Q: The target is the flagellar basal body rod protein FlgB: MDKSIKILEKVMDICTYRQKILASNIANADTPNYKAKDINFQEELKKAAESHNAEYKVIEAPTTMPNRDGNTVNIEVEMTKLAETMLMYNGATQLFSTRIRMLKDAIKGGR

The starting minibinder is: MKTEKELEEDKQVKRNVASLLLTVADIHEKNAKHKTKNKDVKAYLYMEVRQFRKVAKELLEEAS

Folding the sequences together gives this model.
Amino acid sequence: MDKSIKILEKVMDICTYRQKILASNIANADTPNYKAKDINFQEELKKAAESHNAEYKVIEAPTTMPNRDGNTVNIEVEMTKLAETMLMYNGATQLFSTRIRMLKDAIKGGR
Amino acid sequence: MKTEKELEEDKQVKRNVASLLLTVADIHEKNAKHKTKNKDVKAYLYMEVRQFRKVAKELLEEAS
């Protein structure tokens, strides 16, 4: 399998995994004592680009000081993180599709 | 064993990922400068800009 395809698949997997965590934070923005969670997104992207194995450590990542209910979710920050992750996913998908097209062109007769 | 072609392809992937990181950093910086009233969102965006640009620089150095 093409190594660039594997790296881009890892980038997309990291984005998908983070989206699930961020969606859970947003769904629990009103849940008493809920602590916002995340992964170390920049380090996981670096590991993927270096062909290192990704281990998605979920950490507490408060986006606000605890309110009266002990909740640490700042919905505006969480939505910003989600938008960032979706932009990264879409960009990685475009690079993936471009790479697949290049490989198909090379197989069918190269030019 | 990697061929010269495979080595160049690996470098190109690093350049592509770096370009993507820089694009996201530019969007975050623009948002932080122009529209963000929320101090927590502003702080997050500036932190992300620094980290994404740092990782992108490292990838580009590896690809050179």
């Amino acid at each position: 399998m093409d190594k660039s395809i594997k790296i881009l698949e890892k980038v997309m997997d990291i984005c998908t995994y983070r989206q699930k965590i961020l969606a859970s934070n947003i769904a629990n923005a009103d849940t008493p004592n809920y602590k916002a969670k995340d992964i170390n997104f920049q380090e996981e992207l670096k590991k993927a680009a270096e062909s290192h194995n990704a281990e998605y450590k979920v950490i507490e990542a408060p986006t606000t000081m605890p309110n009266r209910d002990g909740n640490t979710v700042n919905i505006e920050v969480e939505m910003t993180k989600l938008a960032e992750t979706m932009l990264m996913y879409n960009g990685a998908t475009q690079l993936f599709s471009t790479r697949i097209r290049m490989l198909k062109d090379a197989i069918k007769g190269g030019r | 064993m990697k061929t010269e072609k495979e080595l160049e392809e690996d470098k190109q992937v690093k350049r592509n990922v770096a370009s993507l990181l820089l694009t996201v950093a530019d969007i975050h910086e623009k948002n932080a400068k122009h529209k963000t009233k929320n101090k927590d969102v502003k702080a997050y965006l500036y932190m992300e800009v620094r980290q994404f640009r740092k990782v992108a620089k490292e990838l580009l150095e590896e690809a050179s």

All structures and outcomes here come from computational prediction, with no measurement of binding behind them.

What happens when binder Lys14 changes to Ile?

A: Lys14, in the first helix, only grazes the target's Ala49. The mutant ranks worse than the starting design, which remains the reference. It cannot be placed reliably on FlgB, and so faint a contact does not explain why.

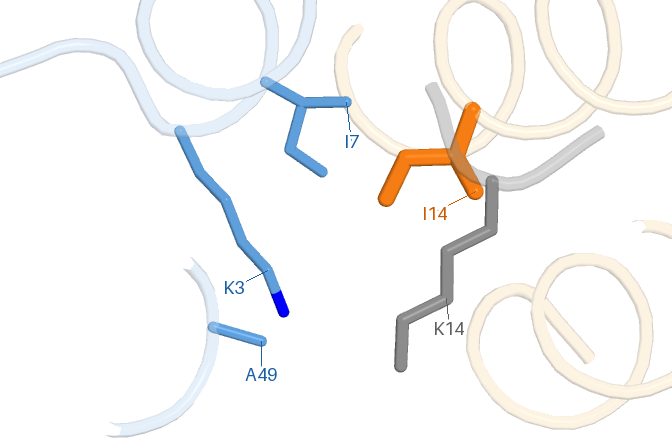
Lys14 to Ile near target Lys3, Ile7 and Ala49, with the old side chain gray, the new one orange and target residues blue. Each close-up shows one of several predicted models, with close polar atoms joined by dashes; a bond that most other predictions lack is treated as absent in the text.

Q: What about Leu59 to Tyr in the binder's second helix?

A: Leu59 rests against the target's Ala49. Predicted binding is much weaker with Tyr, and no dependable complex emerges. The ring may be too bulky for this spot.

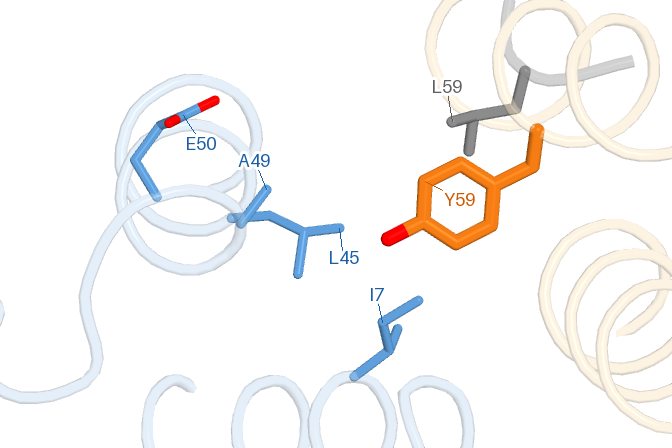
Leu59 to Tyr, with target Ile7, Leu45, Ala49 and Glu50.

Q: And binder Leu20 to Ala?

A: From the first helix, Leu20 lies against Met88, Gly91 and Ala92 of FlgB. The mutant underperforms in silico, and its position is uncertain. Ala is probably too short to cover this nonpolar patch.

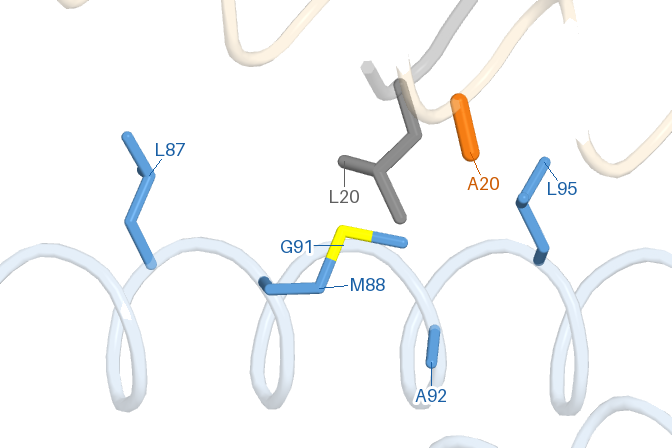
Leu20 to Ala, facing target Met88, Gly91 and Ala92.

Q: How does the binder fare with Tyr44 to Asp?

A: Tyr44, in the second helix, hydrogen bonds to target Arg18 and Glu84 and touches Val77, Thr80 and Lys81. The mutant is expected to be a weaker binder and has no clear docking arrangement. Asp likely lacks the reach and surface to replace the ring.

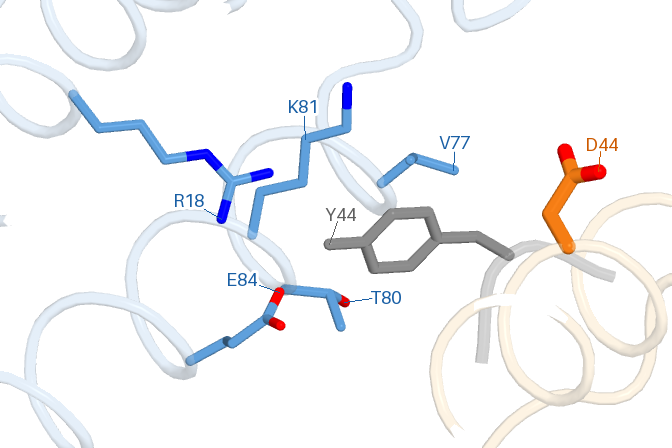
Tyr44 to Asp, laid onto the reference pose, with target Arg18, Val77, Thr80, Lys81 and Glu84.

Q: What does Val55 to Glu do in that helix?

A: Val55 leans on the target's Lys46. Predicted binding is reduced, with no trustworthy placement. Glu could in principle pair with lysine, but nonpolar contact with the lysine's carbon chain may matter more.

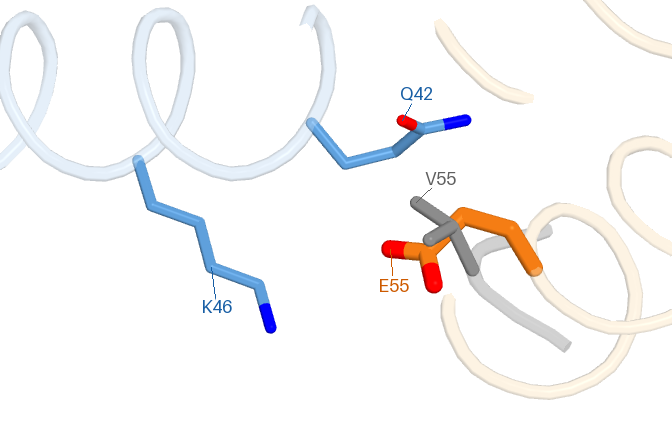
Val55 to Glu beside target Gln42 and Lys46.

Q: And binder Val41 to Thr?

A: Val41, early in the second helix, contacts target Glu76 and Val77. This mutant ranks worse, and its binding mode is unresolved. Thr has nearly the same shape as Val, so the added polarity is a plausible cause.

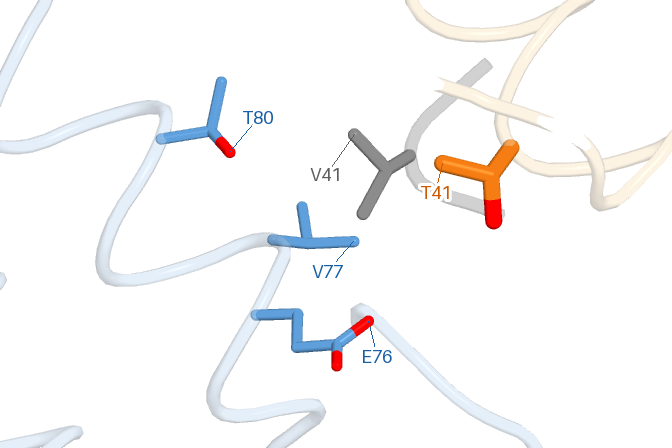
Val41 to Thr, superimposed on the reference pose, with target Glu76, Val77 and Thr80.

Q: What about its neighbour, Asp40 to Ile?

A: Asp40 forms a hydrogen bond with Asn74 in a target loop. Predicted binding is weaker, and the complex is poorly defined. An Ile side chain cannot make that bond, which may account for the loss.

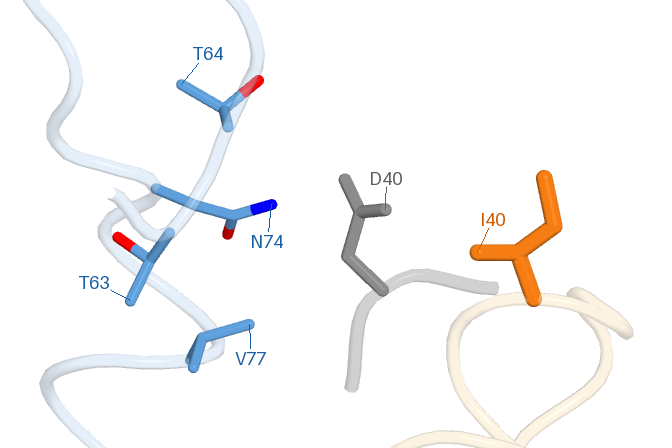
Asp40 to Ile near target Thr63, Thr64, Asn74 and Val77.

Q: How does binder Phe52 to Trp compare?

A: Phe52, midway along the second helix, sits among target Phe41, Gln42, Glu84 and Met88. Trp underperforms in silico and leaves the docking uncertain. Its larger ring system probably crowds the site.

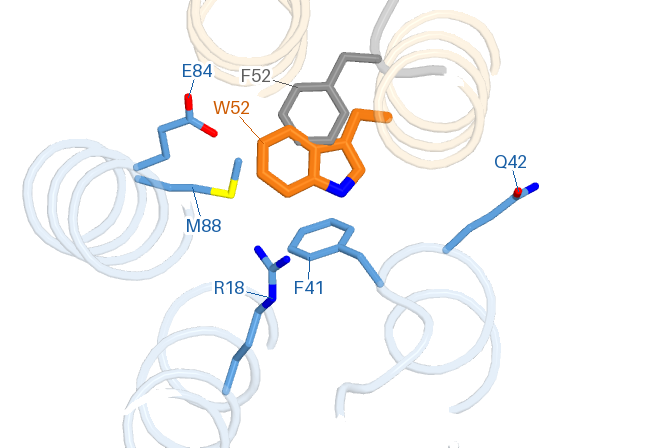
Phe52 to Trp among target Phe41, Gln42, Glu84 and Met88.

Q: What happens with Asn16 to Asp in the binder's first helix?

A: Asn16 just brushes the target's Leu95. The mutant ranks better and becomes the reference. Asp16 settles against Leu95 and forms a salt bridge with target Arg99, so the gain likely comes from adding a complementary charge without extra bulk.

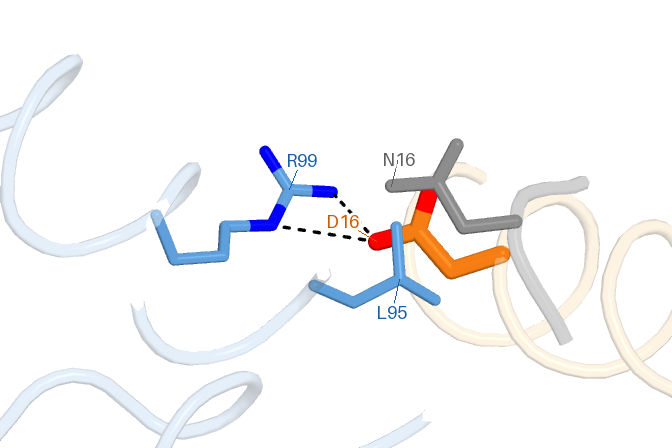
Asn16 to Asp, with target Leu95 and Arg99.

Q: With Asp16 kept, what does binder Tyr44 to Asn do?

A: Tyr44 still bonds to target Arg18 and Glu84 while covering Val77, Thr80 and Lys81. Predicted binding is greatly reduced, with no reliable fit to FlgB. Since neutral Asn and charged Asp both lose ground, the missing tyrosine ring seems to be the shared problem.

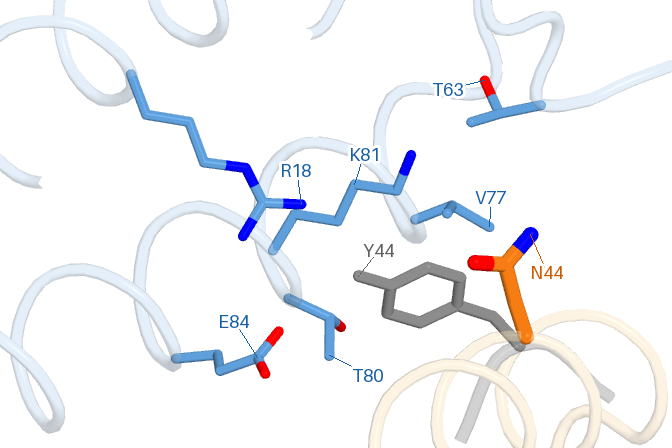
Tyr44 to Asn amid target Arg18, Val77, Thr80, Lys81 and Glu84.

Q: And Glu48 to Leu, one turn along that helix?

A: Glu48 hydrogen bonds to the target's Gln42 but lies near its Glu84, another negative charge. The mutant ranks far worse and cannot be positioned with confidence. Losing a polar partner for Gln42 may outweigh any relief from repulsion.

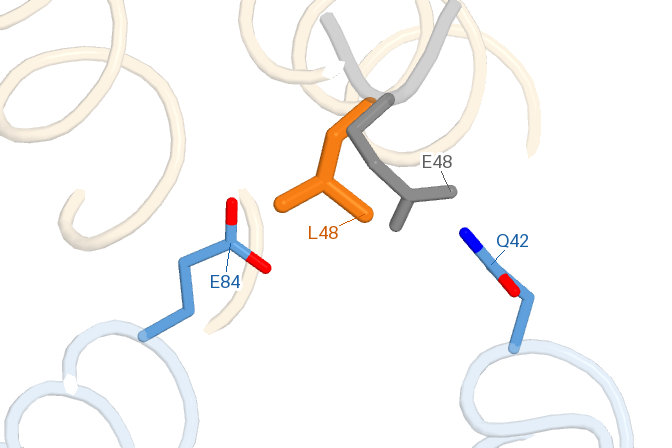
Glu48 to Leu beside target Gln42 and Glu84.

Q: What about binder Gln12 to Tyr?

A: Gln12, in the first helix, has only marginal contact with target Arg99. The result is expected to be a weaker binder. Tyr12 finds no lasting partner, and binder Asp16 stops resting on target Leu95, suggesting that the ring disturbs its surroundings.

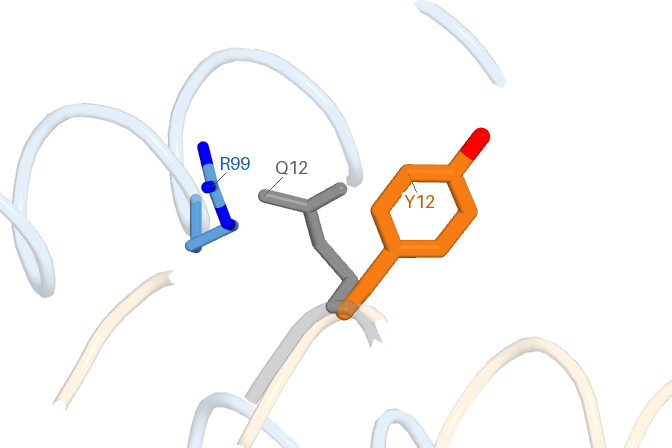
Gln12 to Tyr near target Arg99.

Q: How does the binder respond to Leu45 to Tyr?

A: Leu45, in the second helix, touches the target's Thr80. The mutant underperforms by a wide margin in silico. Tyr45 touches Thr80 too, so the contacts leave the drop unexplained.

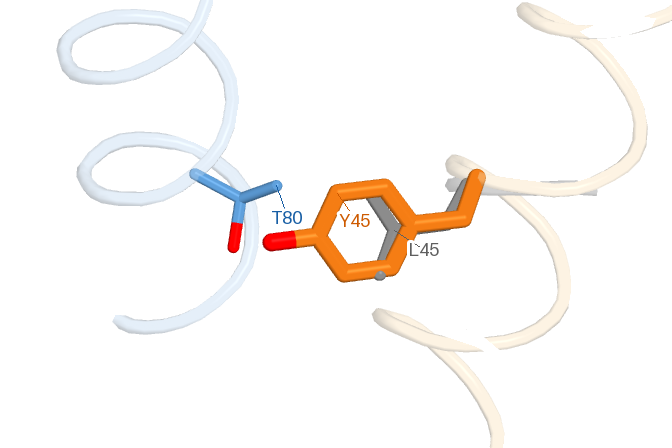
Leu45 to Tyr next to target Thr80.

Q: And binder Leu59 to Gly?

A: In the reference, Leu59 still meets target Ala49. Predicted binding is reduced. Gly59 makes no consistent contact, binder Val17 leaves Ala49, and target Lys46 loses both its contact with binder Val55 and its salt bridge to binder Glu58. Taken with the Tyr result, this suggests that a medium-sized, helix-friendly side chain holds this end in place.

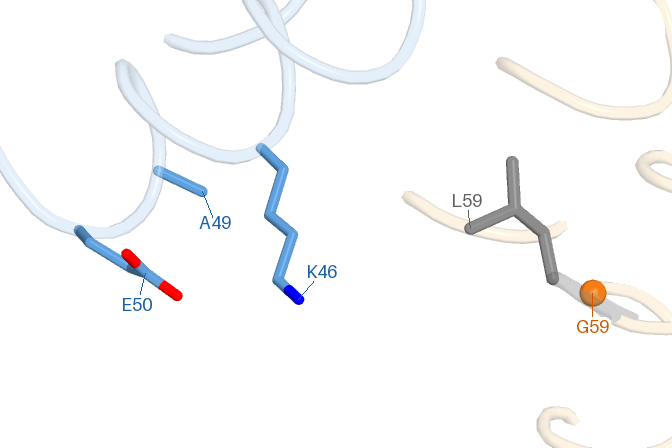
Leu59 to Gly, with target Lys46, Ala49 and Glu50.

Q: What does binder Glu48 to Lys do?

A: Glu48, as before, bonds to target Gln42 and sits close to the like-charged Glu84. Predicted binding is stronger, so Lys48 joins Asp16 in the reference. Lys48 lies against Glu84, while binder Val24 and Tyr44 gain packing with target Leu87 and Glu84, respectively. Binder Val17, Phe52 and Val55 lose their respective contacts with target Ala49, Phe41 and Lys46. Lys probably helps because it offers Glu84 an opposite charge and, unlike Leu, keeps the position polar.

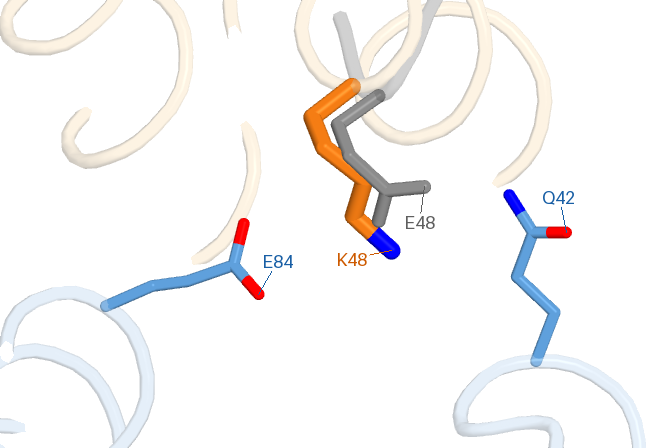
Glu48 to Lys beside target Gln42 and Glu84.

Q: On that background, what about binder Phe52 to Val?

A: Here Phe52 rests on target Glu84. The mutant ranks far worse, with no well-defined complex. Val may leave a gap where Trp was too large, which points to a site sized for Phe.

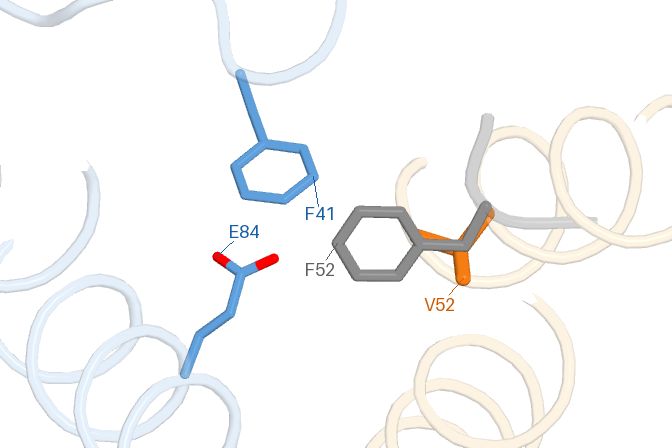
Phe52 to Val near target Phe41 and Glu84.

Q: And binder Val13 to Pro?

A: Val13, in the first helix, contacts target Ser4 and Ile7. Predicted binding is greatly improved, and the change is kept. Pro13 sits against target Lys3 and Ile7. Binder Lys14 now meets target Ala49 and Glu50, binder Val17 regains Ala49, and binder Gln12 loses touch with target Arg99. Proline often disrupts helices, but here its rigid ring may adjust the backbone so that nearby residues seat better.

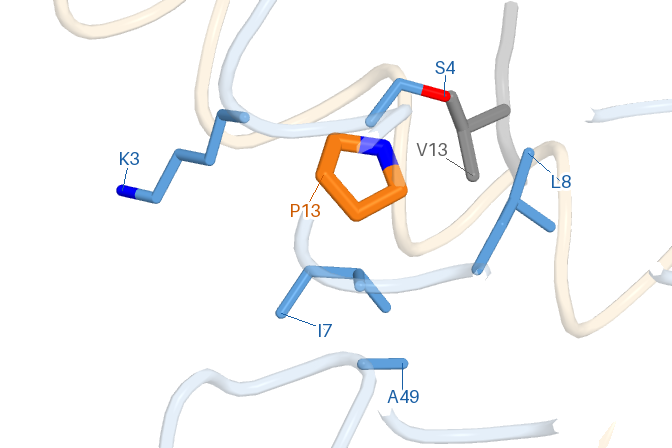
Val13 to Pro, with target Lys3, Ser4, Ile7, Leu8 and Ala49.

Q: Which design ranks best overall?

A: The one combining Val13 to Pro, Asn16 to Asp and Glu48 to Lys. It ranks far better than the start, and its interface is predicted with confidence.

Its sequence is: MKTEKELEEDKQPKRDVASLLLTVADIHEKNAKHKTKNKDVKAYLYMKVRQFRKVAKELLEEAS

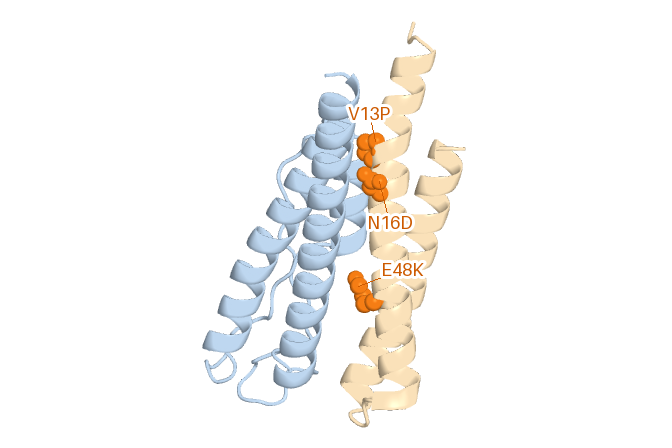
The whole final complex, with FlgB pale blue, the binder pale orange and its Pro13, Asp16 and Lys48 side chains as orange spheres.

Q: What does FlgB want from a binder?

A: The predictions favor two helices with closely fitted nonpolar side chains. Binder Leu20 covers the target patch around Met88, Gly91 and Ala92, and binder Phe52 fits among target Phe41, Gln42, Glu84 and Met88. Binder Tyr44 supplies both a broad ring and hydrogen bonds to target Arg18 and Glu84. Around these, the binder does best with aliphatic Val41, Leu45, Val55 and Leu59, with Pro13 against target Ile7, and with Lys14 retained.

They also favor matched polar partners: binder Asp16 for target Arg99, binder Asp40 for target Asn74, and binder Lys48 beside target Glu84, hydrogen bonding to Gln42 in the final model.

On the binder, they argue against shrinking residues 20, 44, 52 or 59, putting larger aromatics at 12, 45, 52 or 59, making 41 or 55 polar, and replacing the charges at 14, 40 or 48 with nonpolar side chains.